Scientist: The target is a bacterial Fic family protein, with this sequence: MERDDSFKSSISTIYQSFGGNHLYPTLEDKASALLYFIVKNHSFIDGNKRIGATIFLYFLEKNNALYKNGKERINNDALATLTILVATSRPEDKDIMMQLIKTIIQ

The starting design is a 77-residue minibinder: MEKFSPHLTKKQRKSLKRRIRDFMGGIYDAMDKDEKEGAPEILSLPENLRKEVEGKSQKLADFLRRQERKYRALAAQ

Predicted starting complex, target first:
Amino acid sequence: MERDDSFKSSISTIYQSFGGNHLYPTLEDKASALLYFIVKNHSFIDGNKRIGATIFLYFLEKNNALYKNGKERINNDALATLTILVATSRPEDKDIMMQLIKTIIQ
Amino acid sequence: MEKFSPHLTKKQRKSLKRRIRDFMGGIYDAMDKDEKEGAPEILSLPENLRKEVEGKSQKLADFLRRQERKYRALAAQ
Repeated sequence: MERDDSFKSSISTIYQSFGGNHLYPTLEDKASALLYFIVKNHSFIDGNKRIGATIFLYFLEKNNALYKNGKERINNDALATLTILVATSRPEDKDIMMQLIKTIIQ
Repeated sequence: MEKFSPHLTKKQRKSLKRRIRDFMGGIYDAMDKDEKEGAPEILSLPENLRKEVEGKSQKLADFLRRQERKYRALAAQ
């Protein structure tokens, strides 16, 4: 229950921090931004990768986007690898990281 | 929001619960240990991601090759 309230707060804060929906108009844009900014943001104590991955999966599920053509859009190994790459990335890699995430879940 | 996720079968819902449990626990515990000890066996090979994008974007594939070399270097220390 507390995770649901934290999820809503994180989503609202992230969209306002991103400048709103016009920067991230598609589902994939929103999902990639959500994963990237939660993992890079130190607003959570520990486990930003855990929180980012979990919120990412939940976001896709709530938007009927966890599966495409009966197949998972992203498996656990790929998602775990993405969160590690994001966590260790330079700030200059933001755009290429978001492109990578979007390409994997398209 | 949960009202808008009726499309999952019972099996898919069980799988999703398991995936979330894995991410909140064991997957990152092992990876964090590997990163600290310099032997990130799972992380030394972003090759699966690279192969997935190779036919779609040379820029992303090249980026992932650089990341692969970075993690291999960490694993060798």

Where do the two meet?

Colleague: On a mostly helical surface. The binder's first helix lays Leu16, Ile20 and Phe23 across a patch that includes target Thr54, Leu57, Leu66 and Leu79, and the loop after it passes target Lys49 and Arg50. The second helix sets Leu49 against target Ala78, Thr81, Leu82 and Ile104, while the third runs along target Ile96 and Leu100. These structures and all the outcomes are computed rather than measured, with each effect drawn from a comparison of predicted interfaces.

Scientist: Call the best design so far the reference. What does binder Gln12 to Trp do in the first round?

Colleague: It ranks far lower. Gln12, in the first helix, rests against target Tyr67. The variant cannot be placed reliably on the target, so there are no new contacts to inspect. This design may accommodate the large ring poorly, but the contacts don't establish a cause.

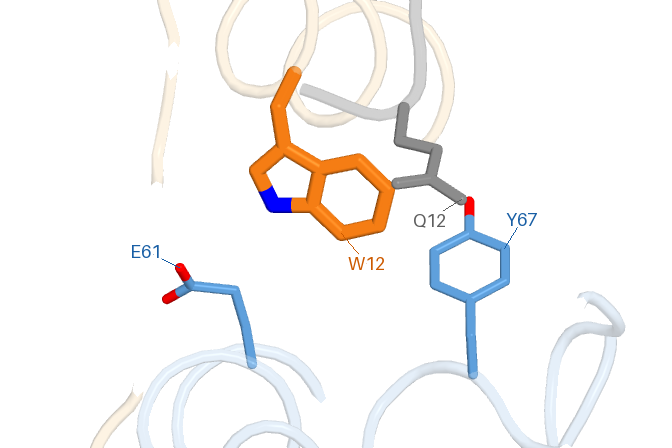
Binder Gln12 to Trp overlaid on the earlier pose, with the old side chain gray, the new one orange, and target Glu61 and Tyr67 blue. These views use one predicted model apiece and draw its polar contacts as dashes; only those that persist from model to model count as bonds in the text.

Scientist: And Tyr71 to Asp, in the third helix?

Colleague: Predicted affinity decreases sharply. Tyr71 hydrogen-bonds to target Thr88, and with Asp the binding arrangement becomes uncertain. Asp is short, charged and a poor helix former, and any of those traits could matter more than the hydrogen bond itself.

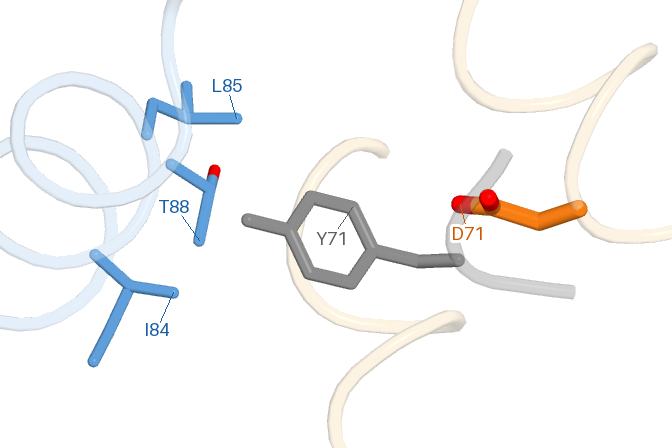
Binder Tyr71 to Asp overlaid on the earlier pose, near target Ile84, Leu85 and Thr88.

Scientist: What about Val53 to Leu?

Colleague: That ranks far below the reference. Val53, in the second helix, touches target Thr103, while the Leu variant has no dependable placement. Both residues are hydrophobic, so the extra length or different branching is the likelier problem.

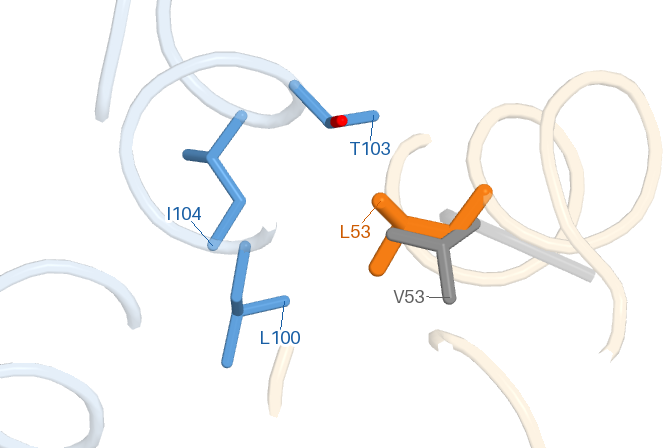
Binder Val53 to Leu, with target Leu100, Thr103 and Ile104.

Scientist: How does Arg19 to Asn fare?

Colleague: It ranks lower. From the first helix, Arg19 forms a salt bridge with target Glu72, hydrogen-bonds to target Asn76 and the backbone of Ile74, and lies against target Leu57. Asn keeps no lasting contact, presumably because it lacks the reach and charge. The binder also shifts, so that its Leu16 trades target Leu66 for Tyr58 and its Gln12 leaves target Tyr67.

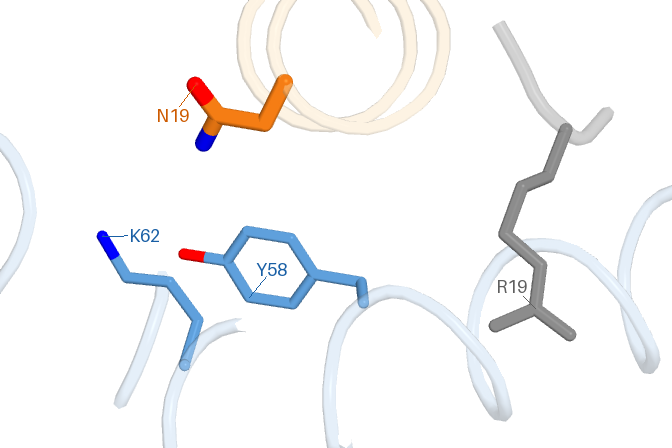
Binder Arg19 to Asn, with the old binder overlaid on the new pose and target Tyr58 and Lys62 drawn.

Scientist: And Arg19 to Gly?

Colleague: The decrease in predicted affinity is large, and no trustworthy complex emerges. Gly has no side chain to replace the arginine's interactions, and its flexibility may also loosen the helix.

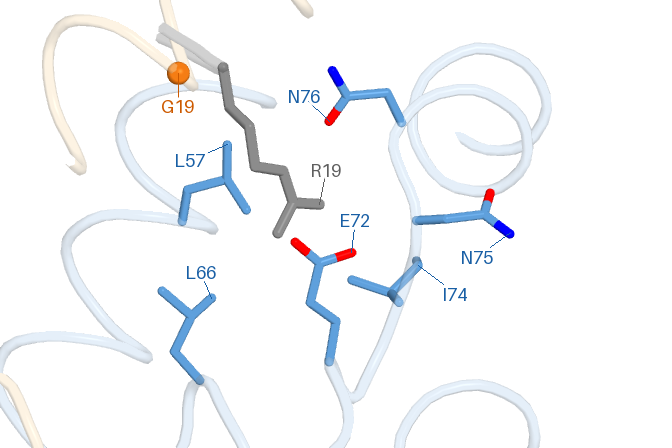
Binder Arg19 to Gly overlaid on the earlier pose, near target Leu57, Glu72, Ile74 and Asn76.

Scientist: What happens with Leu60 to His?

Colleague: This round ranks far lower, leaving the starting design as the reference. Leu60, in the third helix, nestles among target Ile96, Gln99, Leu100 and Thr103. With His, the binder's position is unresolved. A flat, rigid ring may be the wrong shape for that space.

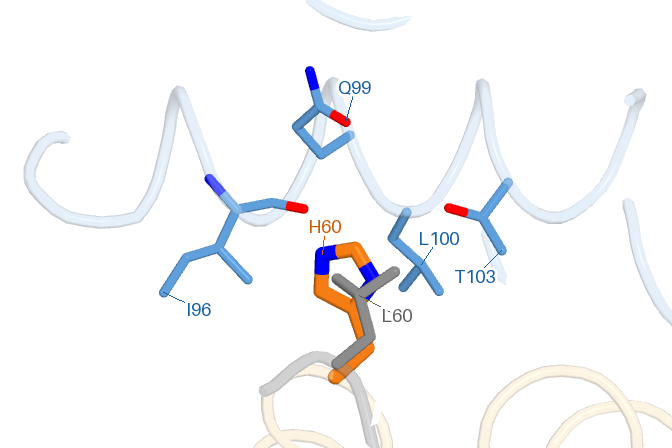
Binder Leu60 to His, with target Ile96, Gln99, Leu100 and Thr103.

Scientist: What about Asp29 to Pro, in the loop after the first helix?

Colleague: Predicted affinity increases greatly, and this variant becomes the reference. Asp29 makes a salt bridge with target Arg50, whereas Pro has no persistent partner. Elsewhere, binder Tyr28 leaves target Lys49 and Arg50, loses its hydrogen bond to Thr83 and meets Asn76. Binder Leu16 gains target Leu57, and binder Met24 gains target Ile51. Proline restricts the backbone, so it plausibly favors a loop shape that seats the neighboring residues better.

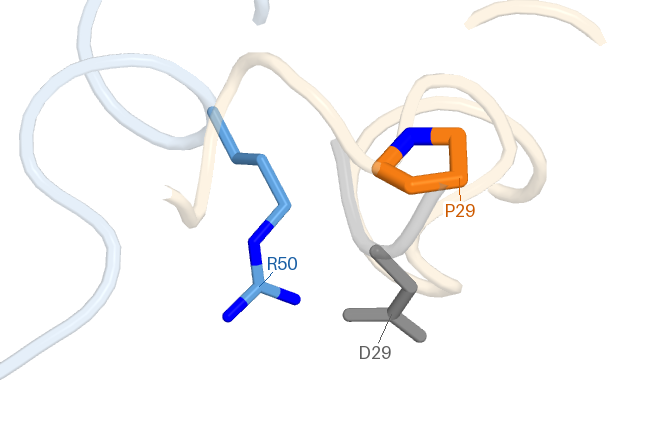
Binder Asp29 to Pro, with target Arg50.

Scientist: With Pro29 carried forward, what does Pro46 to Val do?

Colleague: It ranks far higher, so the reference now carries both Pro29 and Val46. Pro46 only grazes target Thr81, and Val lightly brushes Thr81 and Leu85. Binder Glu52 swaps its contact with target Ile104 for a hydrogen bond to Asn75, and binder Arg19 sits less snugly against target Glu72. Those changes seem small for such a gain. Position 46 is in the second helix, where proline cannot donate a backbone hydrogen bond, so a better-formed helix is a reasonable inference.

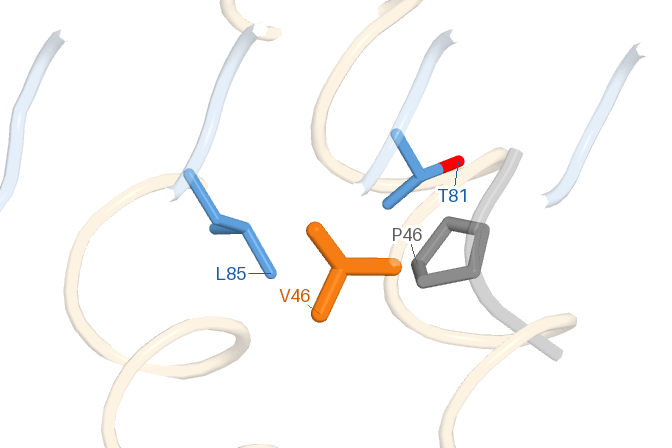
Binder Pro46 to Val, with target Thr81 and Leu85.

Scientist: How does Phe63 to Lys compare with that reference?

Colleague: It ranks about level and isn't kept. Phe63, in the third helix, covers target Ile96 and Met97. Lys retains Ile96, drops Met97 and forms a salt bridge with target Asp93, while binder Phe4 loses target Tyr58. The charge pair may offset the lost hydrophobic contact.

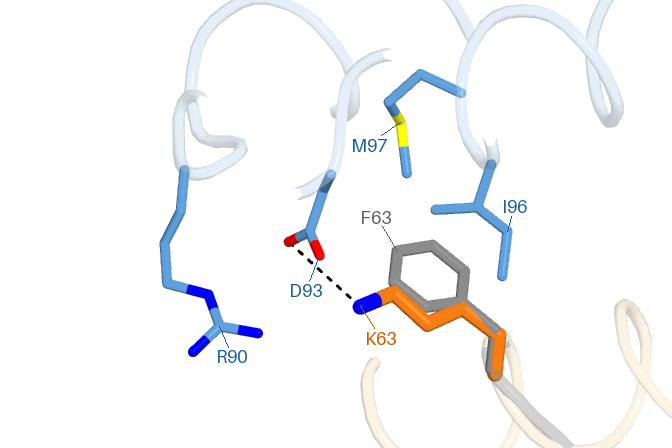
Binder Phe63 to Lys, with target Arg90, Asp93, Ile96 and Met97.

Scientist: And Phe4 to Met?

Colleague: Predicted affinity is essentially unchanged. Phe4, in the binder's opening loop, leans on target Tyr58 and Glu61, while Met settles against nothing. That suggests the ring's contacts contribute little.

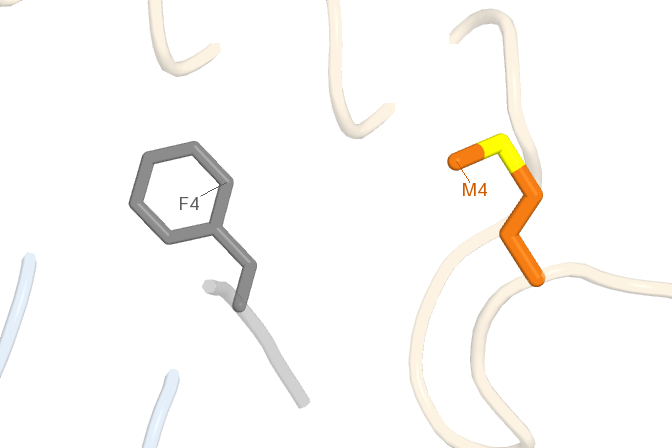
Binder Phe4 to Met, with the old binder overlaid on the new pose and no target residue close enough to draw.

Scientist: What does Leu60 to Val give?

Colleague: Much the same rank, so Leu stays. Val still reaches target Gln99 and Leu100, but not Ile96 or Thr103. Binder Val53 picks up target Thr103 and Ile104, perhaps compensating, although binder Met24 loses target Ile51 and Thr54.

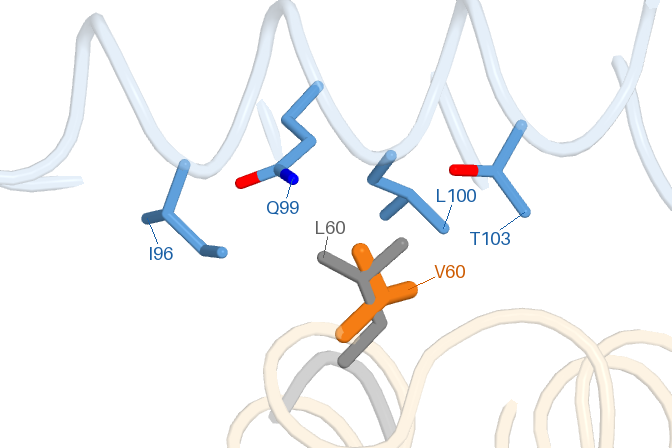
Binder Leu60 to Val, with target Ile96, Gln99, Leu100 and Thr103.

Scientist: How about Phe4 to Ile?

Colleague: The ranking hardly moves. Ile gives up the ring's contacts with target Tyr58 and Glu61, and the backbone hydrogen bond between binder Ser5 and target Glu61 goes too. As with Met, the interface appears not to depend on this end of the binder.

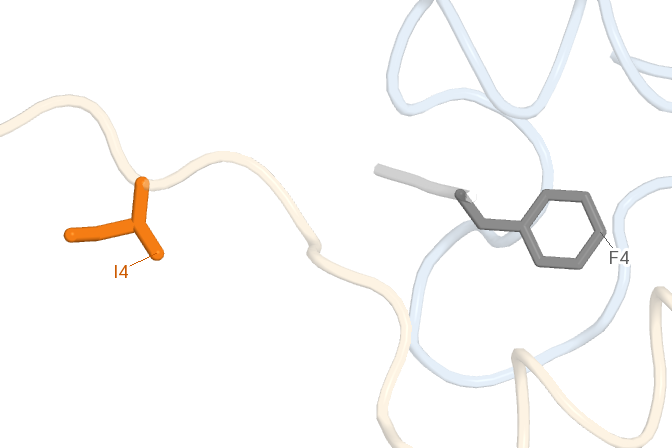
Binder Phe4 to Ile, with the old binder overlaid on the new pose and no target residue within drawing range.

Scientist: What comes of Met24 to Leu, in the first helix?

Colleague: Predicted affinity holds steady, and the reference stands. Met24 touches target Arg50, Ile51 and Thr54 and has a backbone hydrogen bond to Arg50. Leu keeps only Thr54, and binder Asp32 no longer lies against Arg50. However, that arginine gains backbone hydrogen bonds with binder Phe23, Gly26 and Ile27, which may balance the losses.

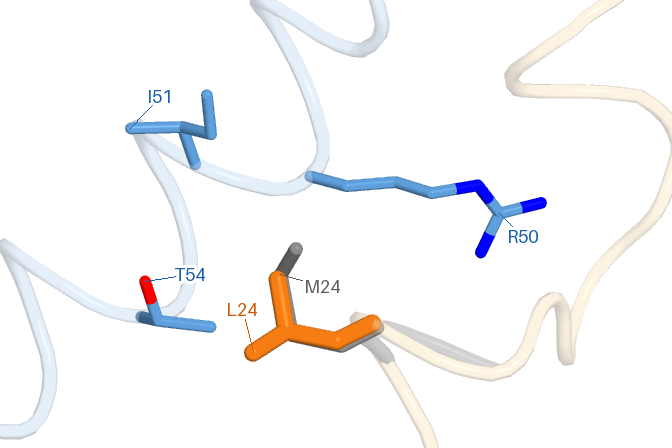
Binder Met24 to Leu, with target Arg50, Ile51 and Thr54.

Scientist: And Gln67 to Tyr, in the third helix?

Colleague: It ranks alongside the reference. Either side chain rests on target Leu85. Target Asp93 gains a salt bridge with binder Arg66 and a contact with binder Phe63, while binder Glu52 loses its hydrogen bond to target Asn75. The exchange brings no evident advantage.

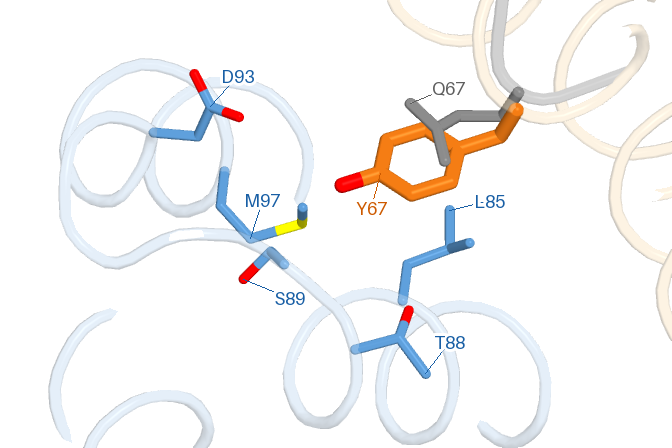
Binder Gln67 to Tyr, with target Leu85, Thr88, Ser89, Asp93 and Met97.

Scientist: What is the result of Leu60 to Asn?

Colleague: There is no appreciable change in predicted affinity. Asn loses target Ile96 and Gln99, keeps Leu100 and hydrogen-bonds to Thr103. Binder Val53 gains target Ile104, and binder Phe4 loses target Tyr58. A compact polar residue is tolerated, so polarity alone is unlikely to explain the His result. That edit belongs to the starting design, though, so shape and background can't be separated.

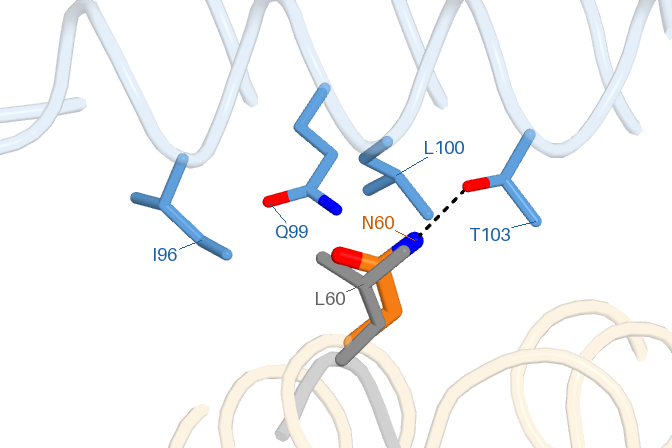
Binder Leu60 to Asn, with target Ile96, Gln99, Leu100 and Thr103.

Scientist: Where does Tyr71 to His rank?

Colleague: About even with the reference. The hydrogen bond to target Thr88 disappears, and His finds no stable replacement. The binder's opening loop also rearranges, with Phe4 moving from target Glu61 to Ile11 and Leu8 gaining target Tyr58 and Lys62. The Thr88 bond looks dispensable here, so the earlier drop may reflect Asp itself or the starting background.

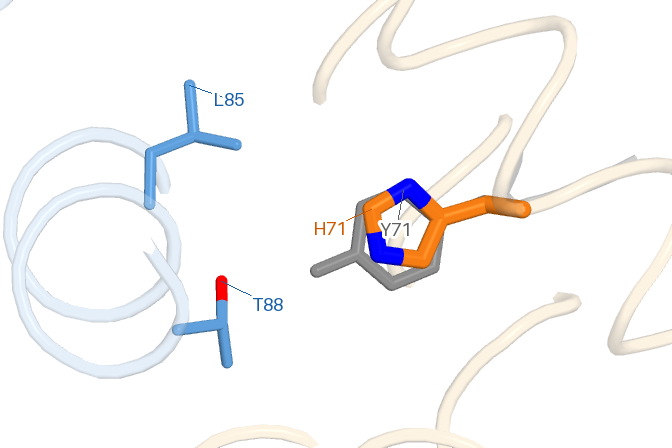
Binder Tyr71 to His, with target Leu85 and Thr88.

Scientist: What about Ala30 to Glu?

Colleague: Predicted affinity stays about where it is. Both residues just skim target Ile84 from the loop, and the added charge finds no partner on the target, which probably explains the lack of effect.

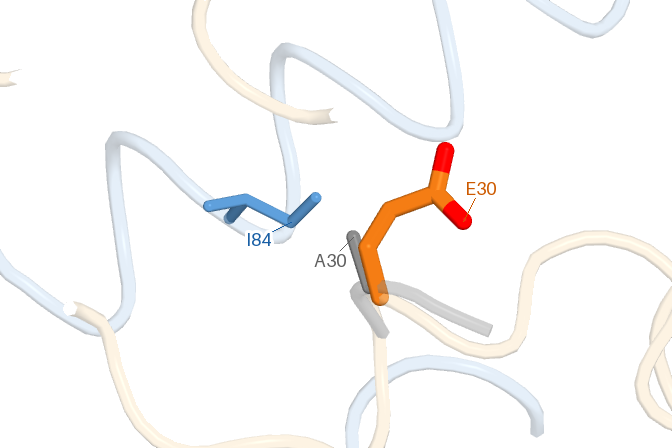
Binder Ala30 to Glu, with target Ile84.

Scientist: And Gln12 to Trp, on the current reference?

Colleague: It ranks about the same and isn't adopted. Trp lies against target Tyr67, as Gln does. Binder Arg13 gains a salt bridge with target Glu61, while binder Phe4 and Ser5 lose their hold on that residue and Phe4 also leaves target Tyr58. The same edit ranks far lower in the starting design, so Pro29 and Val46 together seem to make the binder more tolerant.

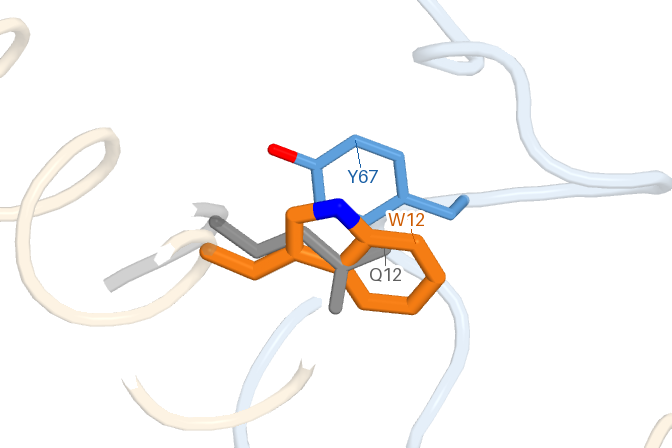
Binder Gln12 to Trp, with target Tyr67.

Scientist: Which design is best overall?

Colleague: The one combining Asp29 to Pro with Pro46 to Val. It ranks far higher than the start, and its interface is predicted with confidence. Its sequence is: MEKFSPHLTKKQRKSLKRRIRDFMGGIYPAMDKDEKEGAPEILSLVENLRKEVEGKSQKLADFLRRQERKYRALAAQ

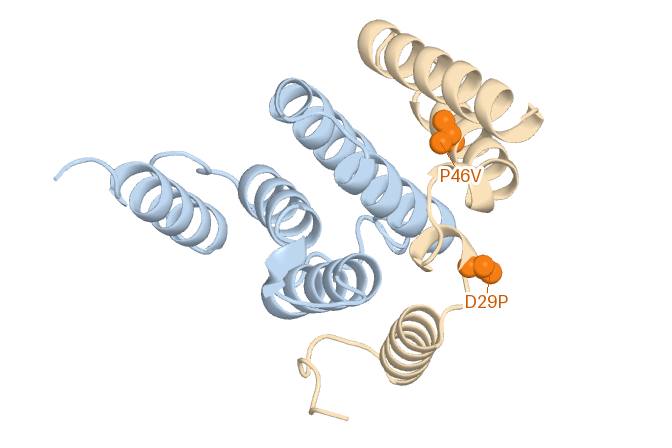
The whole final complex, with the target pale blue, the binder pale orange, and binder Pro29 and Val46 as orange spheres.

Scientist: So what does this target want from a binder?

Colleague: The predictions favor hydrophobic side chains along its helices, supported by polar contacts. Binder Leu16 and Phe23 cover the region around target Leu57, binder Met31 meets target Ala80 and Ile84, and binder Leu49 meets target Leu82 and Ile104. None of these is varied, so their importance is inferred from contacts alone. At binder position 19, the long, positive Arg is favored over Asn or Gly, reaching target Glu72, Ile74 and Asn76.

The large gains come from binder positions that hardly contact the target: Pro in the loop at 29, and Val instead of Pro in the helix at 46. That points to suiting each residue to its local backbone. With both present, the substitutions tried at 4, 12, 24, 30, 60, 63, 67 and 71 are tolerated without benefit, even when they add a salt bridge. Position 60 accepts Leu, Val or Asn against target Leu100.

The predictions argue against shortening Arg19, and against Leu at 53, His at 60 and Asp at 71. Those warnings all come from the starting design, and Trp at 12 shows that an edit's cost can depend on the rest of the binder.